# Designing a minibinder for a Streptomyces PilZ domain-containing protein

Target sequence: MTHSNLREPSTGNTASGGPVQAGPGRAIPATDASGGKALLNPEMAARPFDFRGHGVFEREVTLPGSRGAGTMVLASITEFSPVTDDPIMGSAIVTLHSVAPQSGGTVKVRMEVRWPEDLSVRVQFMYFL

Starting binder: SISIILDYKGKNYGFFESEDNEKKIKDIQKLISKAMEGKLTEEEKKELIKLIEEMIEYYKKIQ

Folding the sequences together gives this model.
Amino acid sequence: MTHSNLREPSTGNTASGGPVQAGPGRAIPATDASGGKALLNPEMAARPFDFRGHGVFEREVTLPGSRGAGTMVLASITEFSPVTDDPIMGSAIVTLHSVAPQSGGTVKVRMEVRWPEDLSVRVQFMYFL
Amino acid sequence: SISIILDYKGKNYGFFESEDNEKKIKDIQKLISKAMEGKLTEEEKKELIKLIEEMIEYYKKIQ
Repeated sequence: MTHSNLREPSTGNTASGGPVQAGPGRAIPATDASGGKALLNPEMAARPFDFRGHGVFEREVTLPGSRGAGTMVLASITEFSPVTDDPIMGSAIVTLHSVAPQSGGTVKVRMEVRWPEDLSVRVQFMYFL
Repeated sequence: SISIILDYKGKNYGFFESEDNEKKIKDIQKLISKAMEGKLTEEEKKELIKLIEEMIEYYKKIQ
């Protein structure tokens, strides 16, 4: 037995399952000026997801409670330290290329990390429920 | 380097990094961070919505 790692390590890299380490997102309580009824939106939710990668890569994550492809989504990307959980302003250029909410309640994100090796990045999503 | 994208109805909007947009980018990131901690006030929510509207208008002007 000799070739168990030929096809999967580089393509199937578990980056697709990588966003389990970020803390849970938090729903922002809605306050309605018409009487404080909490049954009506608009509520906003914020969900962070952590990824590892370099170069240009894409990931897809679930935005709980999203309205699907019509959801307005704001995303911000930052390099961070998984050890300290602090953002890092390092030498690597870190960029978002595209954010695309999907009809099934996920969001596709295309990122770029200009570094020769994998770095940790955090994408914070804010979206309207 | 930090970047922000808004997707609205299938179109992506954003502030390109520049000295003119630096404050707006930082303000948006700060408001998102407050939301993550559950600390976003109603006034700050209105400010975030206003910044989102400004981002949409910015993008329209640079097309």

All structures and binding effects here are computed estimates that experiments would need to confirm.

## The strand pairing

The first mutant adds Ser1Asn, Ile5Val and Asn12Ile to the starting binder, our initial template. Ser1 grazes target Ile93, Ile5 lies against target residues Leu96 to Val99, and Asn12 hydrogen-bonds to target Ser98 and Val99. Do these edits reduce predicted affinity?

Yes, sharply, so the template stays. No reliable bound structure emerges, leaving the cause uncertain, although isoleucine cannot make asparagine's side-chain hydrogen bonds.

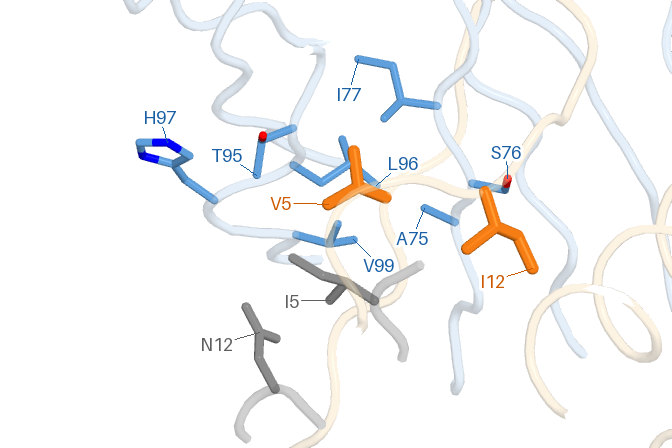
Ile5Val and Asn12Ile overlaid on the template's pose near target Leu96 and Val99, with old side chains gray, new ones orange and target residues blue. Each close-up shows one of several predicted models, with close polar atoms joined by dashes; only those that persist from model to model count as bonds in the text.

Binder Asp7 pairs its backbone with target Val73 and rests on target Val99 and Pro101. Would you expect Asp7Tyr, together with Ile5Val, to help engagement?

Yes, it is predicted to help, and this mutant becomes the template. Tyr7 keeps those contacts, reaches target Thr71 and hydrogen-bonds to the backbone of target Ala69. Val5 still pairs with target Ala75. An aromatic ring probably suits the nonpolar valine and proline better than a charge does.

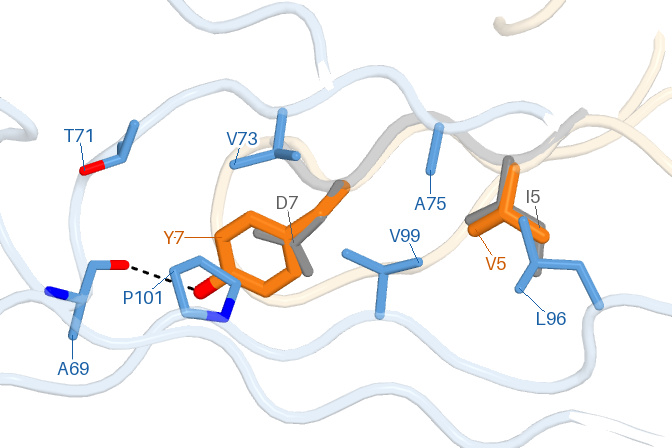
Ile5Val and Asp7Tyr beside target Ala69, Thr71, Val99 and Pro101.

## The helical face

Say we introduce Phe16Pro and Met36Val. Binder Phe16 has no lasting target contact, while Met36 covers target Ala46, Arg47, Pro48 and Gln124. Gain, loss or no real change?

A predicted gain, and both edits carry forward. Val36 keeps all those partners except Arg47, and binder Ser33 gains a hydrogen bond to target Gln124. Valine may seat the helix better, or proline may stiffen its loop.

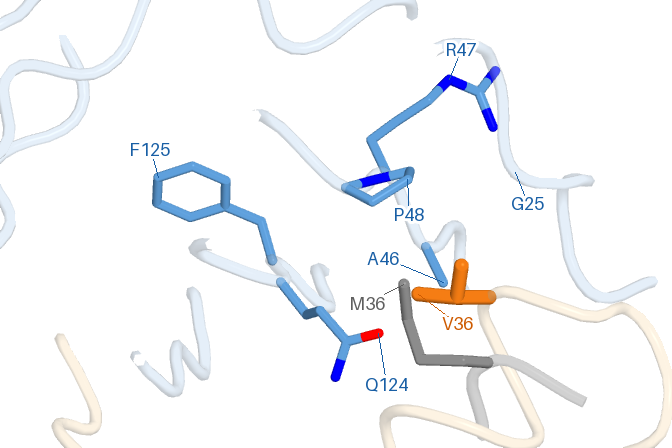
Met36Val beside target Ala46, Pro48 and Gln124.

Binder Ser33 now bonds to target Gln124, and Glu42 brushes target Thr31 and Asn41. What's the verdict on Ser33Gln with Glu42Lys?

Indifferent: predicted binding hardly moves, and the template stands. Gln33 makes the same bond and Lys42 finds no steady partner, suggesting that little of value is exchanged.

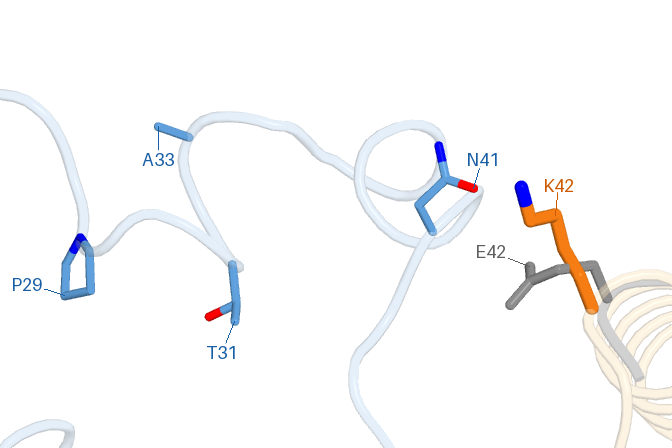
Glu42Lys near target Thr31 and Asn41.

Binder Ser1 bonds to the backbone of target Val94, Ile32 touches target Leu74 and Gln124, and Ser33 bonds to that glutamine. Do Ser1Gln, Ile32Met and Ser33Arg reduce affinity?

No, computed affinity is about level, so the template remains. Gln1 keeps its bond, and Met32 adds target Ala75, Ser76 and Met126, but Arg33 loses its hydrogen bond. These changes may cancel out.

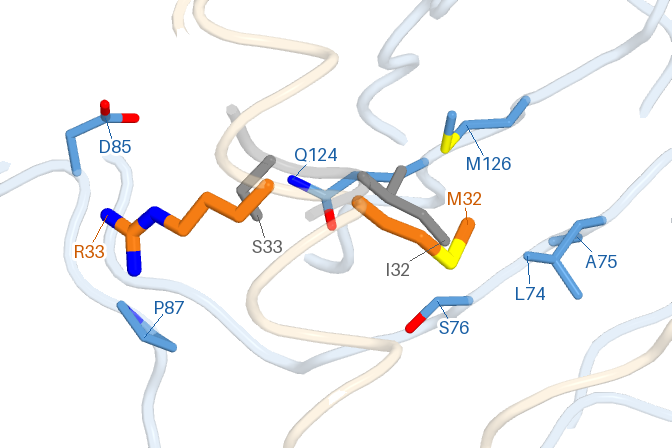
Ile32Met and Ser33Arg near target Leu74, Gln124 and Met126.

Would you expect Tyr8Val, Gln29Leu and Leu48Phe to help? In the template, Tyr8 leans on target Met72, Gln29 skims target Ser76, Thr78 and Gln124, and Leu48 meets target Met126.

No, they are predicted to hinder engagement severely and are dropped. Phe48 touches target Met44, Leu74 and Met126, but binder Ile52 loses target Leu74, and binder Leu6 loses target Met72. The larger ring may displace its neighbors, though either other edit could contribute.

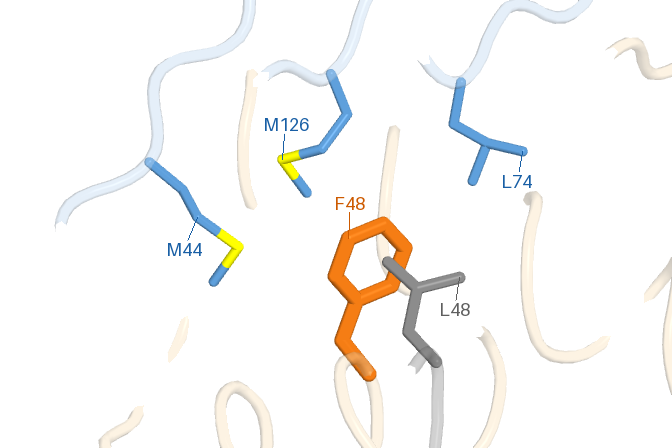
Leu48Phe among target Met44, Leu74 and Met126.

## Where strands and helices meet the sheet

Say we make Tyr7Glu, Val36Leu and Leu48Val. Tyr7 reaches target Ala69 and Thr71, Val36 sits by target Ala46 and Pro48, and Leu48 touches target Met126. Gain, loss or no real change?

A large predicted loss, leaving the template unchanged. Leu36 and Val48 retain their partners, whereas Glu7 gives up Ala69 and Thr71. Returning a charge to this nonpolar patch is a plausible cause.

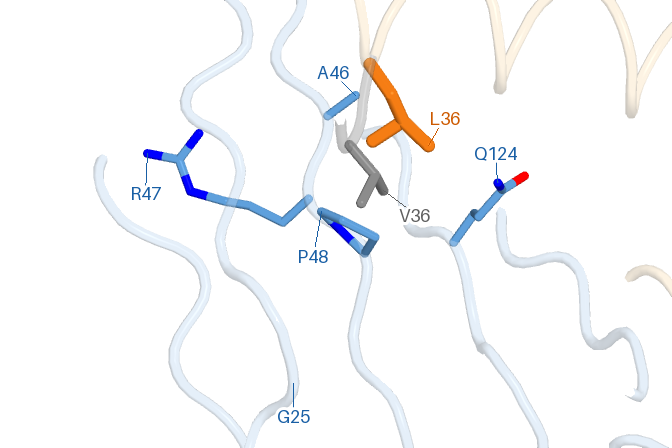
Val36Leu beside target Ala46, Arg47 and Pro48.

Binder Asn12 bonds to target Ser98 and Val99, and Ala35 touches target Met126. What's the verdict on Asn12Asp with Ala35Glu?

Unfavorable: modelled binding weakens, and neither edit is kept. Asp12 preserves both bonds, while Glu35 rests on target Ala46. The contacts offer no clear explanation, though partly burying new charges may be costly.

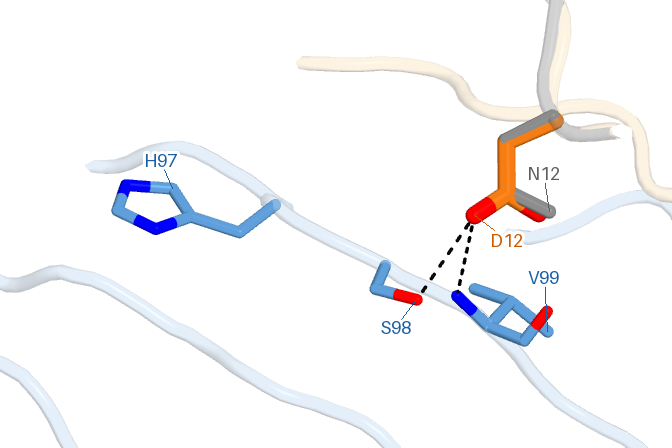
Asn12Asp beside target Ser98 and Val99.

Do Tyr7Asn and Ile52Ala reduce affinity? Binder Tyr7 spans target Ala69, Thr71, Val99 and Pro101, while Ile52 presses on target Leu74 and Phe128.

Yes, predicted affinity falls, and the template stays. Asn7 bonds to the backbone of target Val99 but loses Ala69 and Thr71. Ala52 reaches neither former partner, and the binder shifts. Both replacements are probably too small.

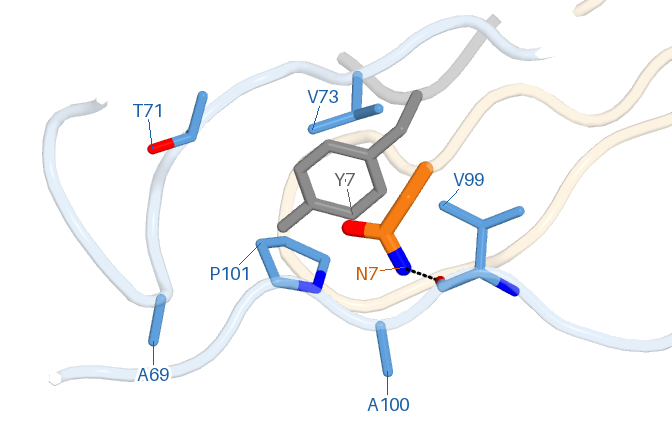
Tyr7Asn near target Ala69, Thr71, Val99 and Pro101.

Binder Ile2 grazes target Ile77, Gln29 lies loosely by target Ser76 and Gln124, and Ile52 meets target Leu74 and Phe128. Would you expect Ile2Val, Gln29Asn and Ile52Met to help?

Yes, predicted engagement improves, making this mutant the template. Val2 contacts target Thr78, and Asn29 hydrogen-bonds to target Ser76 and Gln124. Met52 adds target Met72 and Met126, perhaps because its flexible chain follows the hydrophobic surface. Any of these could contribute.

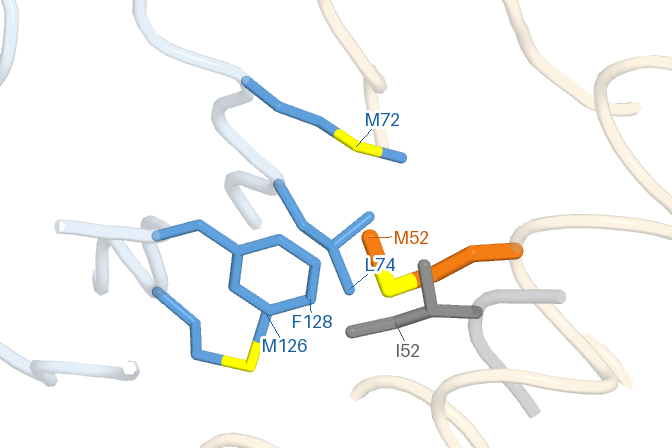
Ile52Met among target Met72, Leu74, Met126 and Phe128.

Say we introduce Ile4Val, Tyr7Met and Leu40Arg. Ile4 rests on target Ser76, Tyr7 spans the target's Ala69 and Pro101 patch, and Leu40 brushes target Met44. Gain, loss or no real change?

A computed loss, so the template holds. Val4 keeps its contact and Arg40 remains peripheral. Met7 loses target Ala69, Thr71 and Val99, again suggesting that tyrosine's ring and hydroxyl matter.

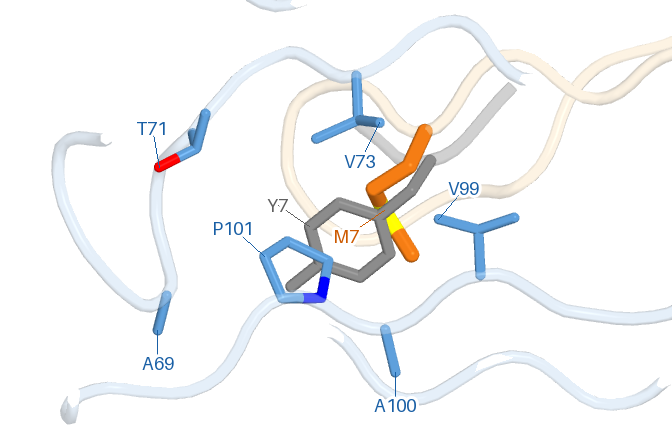
Tyr7Met near target Ala69, Thr71, Val99 and Pro101.

What's the verdict on Val5Leu, Leu6Val and Met52His? Val5 touches target Leu96 and Val99. Binder Leu6 and Met52 share target Met72 and Leu74, with Met52 also reaching target Met126 and Phe128.

Unfavorable: predicted binding is much weaker, and the mutant is discarded. Leu5 spreads further, but Val6 scarcely reaches the target, and His52 loses Leu74 and Met126. The shorter and more polar replacements probably leave this hydrophobic patch poorly covered.

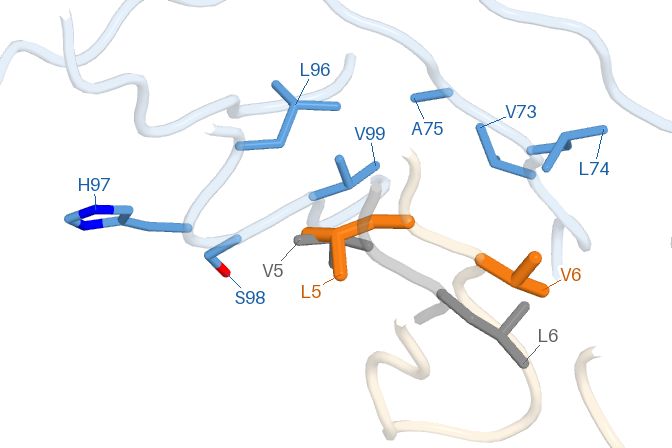
Val5Leu and Leu6Val beside target Leu74, Leu96 and Val99.

## Around target Ser76, Gln124 and Met126

Binder Asn29 bonds to target Ser76 and Gln124, Ile32 touches target Leu74 and Gln124, and Lys45 lies on target Met44. Do Asn29Tyr, Ile32Leu and Lys45Phe reduce affinity?

No, they raise predicted affinity and join the template. Tyr29 trades the hydrogen bonds for contact with target Thr78. Leu32 adds target Ala75, Ser76 and Met126, and Phe45 adds target Leu40 and Phe128. Broader hydrophobic packing is the likely benefit.

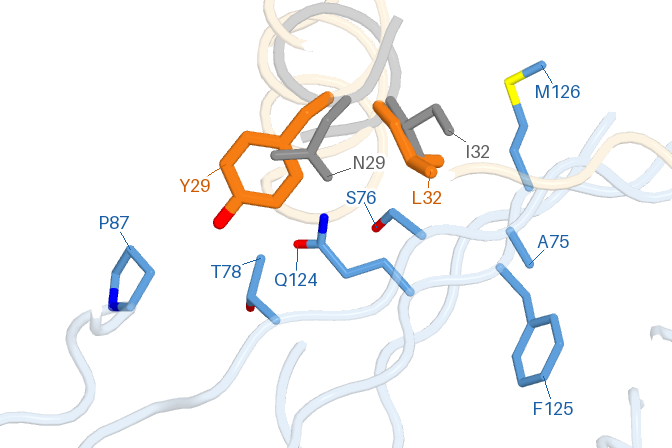
Ile32Leu and Asn29Tyr near target Ser76, Thr78, Gln124 and Met126.

Binder Leu32 now covers target Leu74 to Ser76, Gln124 and Met126, while binder Leu40 has no stable partner. Would you expect Leu32Val with Leu40Phe to help?

No, modelled engagement suffers, so the template stays. Phe40 reaches target Met126, but binder Met52 loses it, and Val32 loses target Ala75 and Ser76. Valine may be too short here.

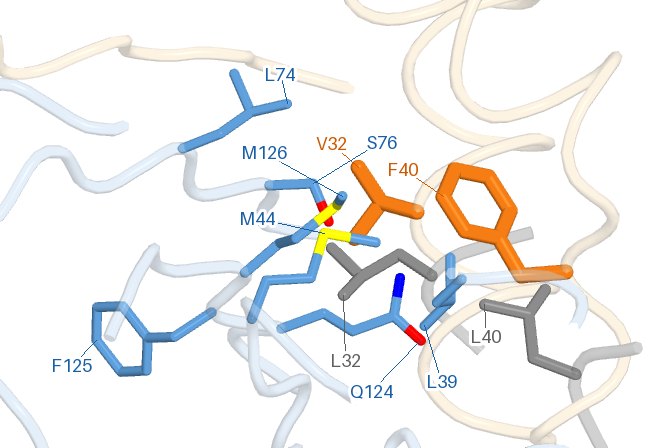
Leu32Val and Leu40Phe near target Met44, Leu74, Ser76 and Met126.

Say we make Ile4Val and Tyr29Asn, where Ile4 touches target Ser76 and Tyr29 touches target Thr78. Gain, loss or no real change?

No real change is predicted, and the template is retained. Val4 keeps its contact, and Asn29 restores the bonds to target Ser76 and Gln124. Hydrogen bonding and packing seem comparably useful at position 29.

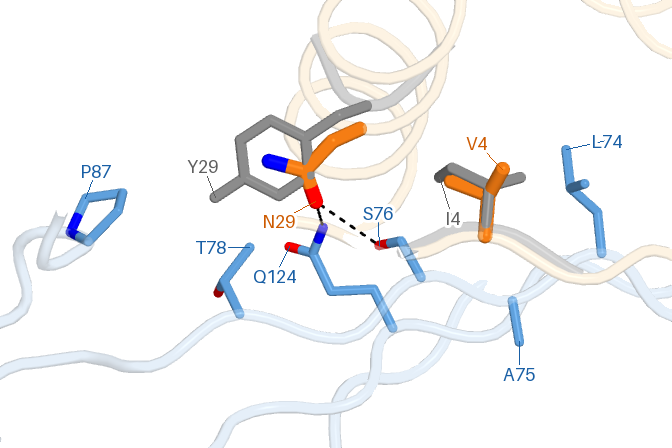
Tyr29Asn and Ile4Val near target Ser76, Thr78 and Gln124.

Binder Leu32 nestles against target Leu74, Gln124 and Met126, Thr41 grazes target Thr31, and Lys46 skims target Lys37 and Leu40. What's the verdict on Leu32Tyr, Thr41Leu and Lys46Trp?

Unfavorable: computed binding is far weaker, and none is kept. Tyr32 hydrogen-bonds to the target backbone, but the binder moves, and its Val2 and Tyr29 lose target Thr78. The ring is probably too bulky for this site.

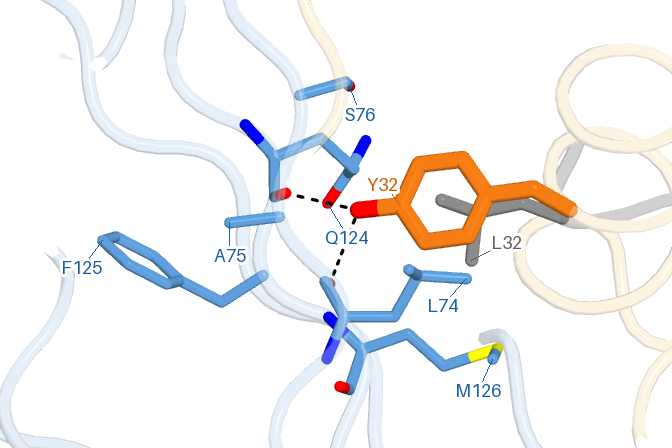
Leu32Tyr near target Leu74, Gln124 and Met126, with the template overlaid on the mutant's pose.

## The whole interface

The best design is the template completed by Asn29Tyr, Ile32Leu and Lys45Phe. It also carries Ile2Val, Ile5Val, Asp7Tyr, Phe16Pro, Met36Val and Ile52Met. Its interface is confidently modelled, and it is predicted to bind far better than the starting binder.

Final binder: SVSIVLYYKGKNYGFPESEDNEKKIKDIYKLLSKAVEGKLTEEEFKELIKLMEEMIEYYKKIQ

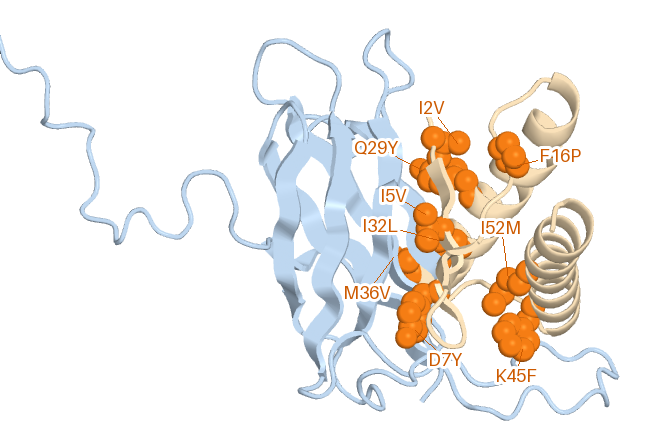
The final complex, with the target pale blue, the binder pale orange and side chains that differ from the start as orange spheres.

The predictions favor a binder strand whose positions 3, 5 and 7 pair with the backbone of target Ile77, Ala75 and Val73. They support leucine at 6, tyrosine at 7 and a hydrogen-bonding asparagine at 12. On the helices, they favor fitted hydrophobic side chains: binder Leu32, Leu48 and Met52 over target Leu74 and Met126, Val36 by target Pro48, and Phe45 by target Met44 and Phe128. Position 29 accepts asparagine or tyrosine.

Because the edits come in groups, these preferences remain inferences. The predictions argue against replacing Tyr7, shortening the side chains at 6 or 52, placing aromatic rings at 32 or 48, and adding negative charges at 12 and 35 together.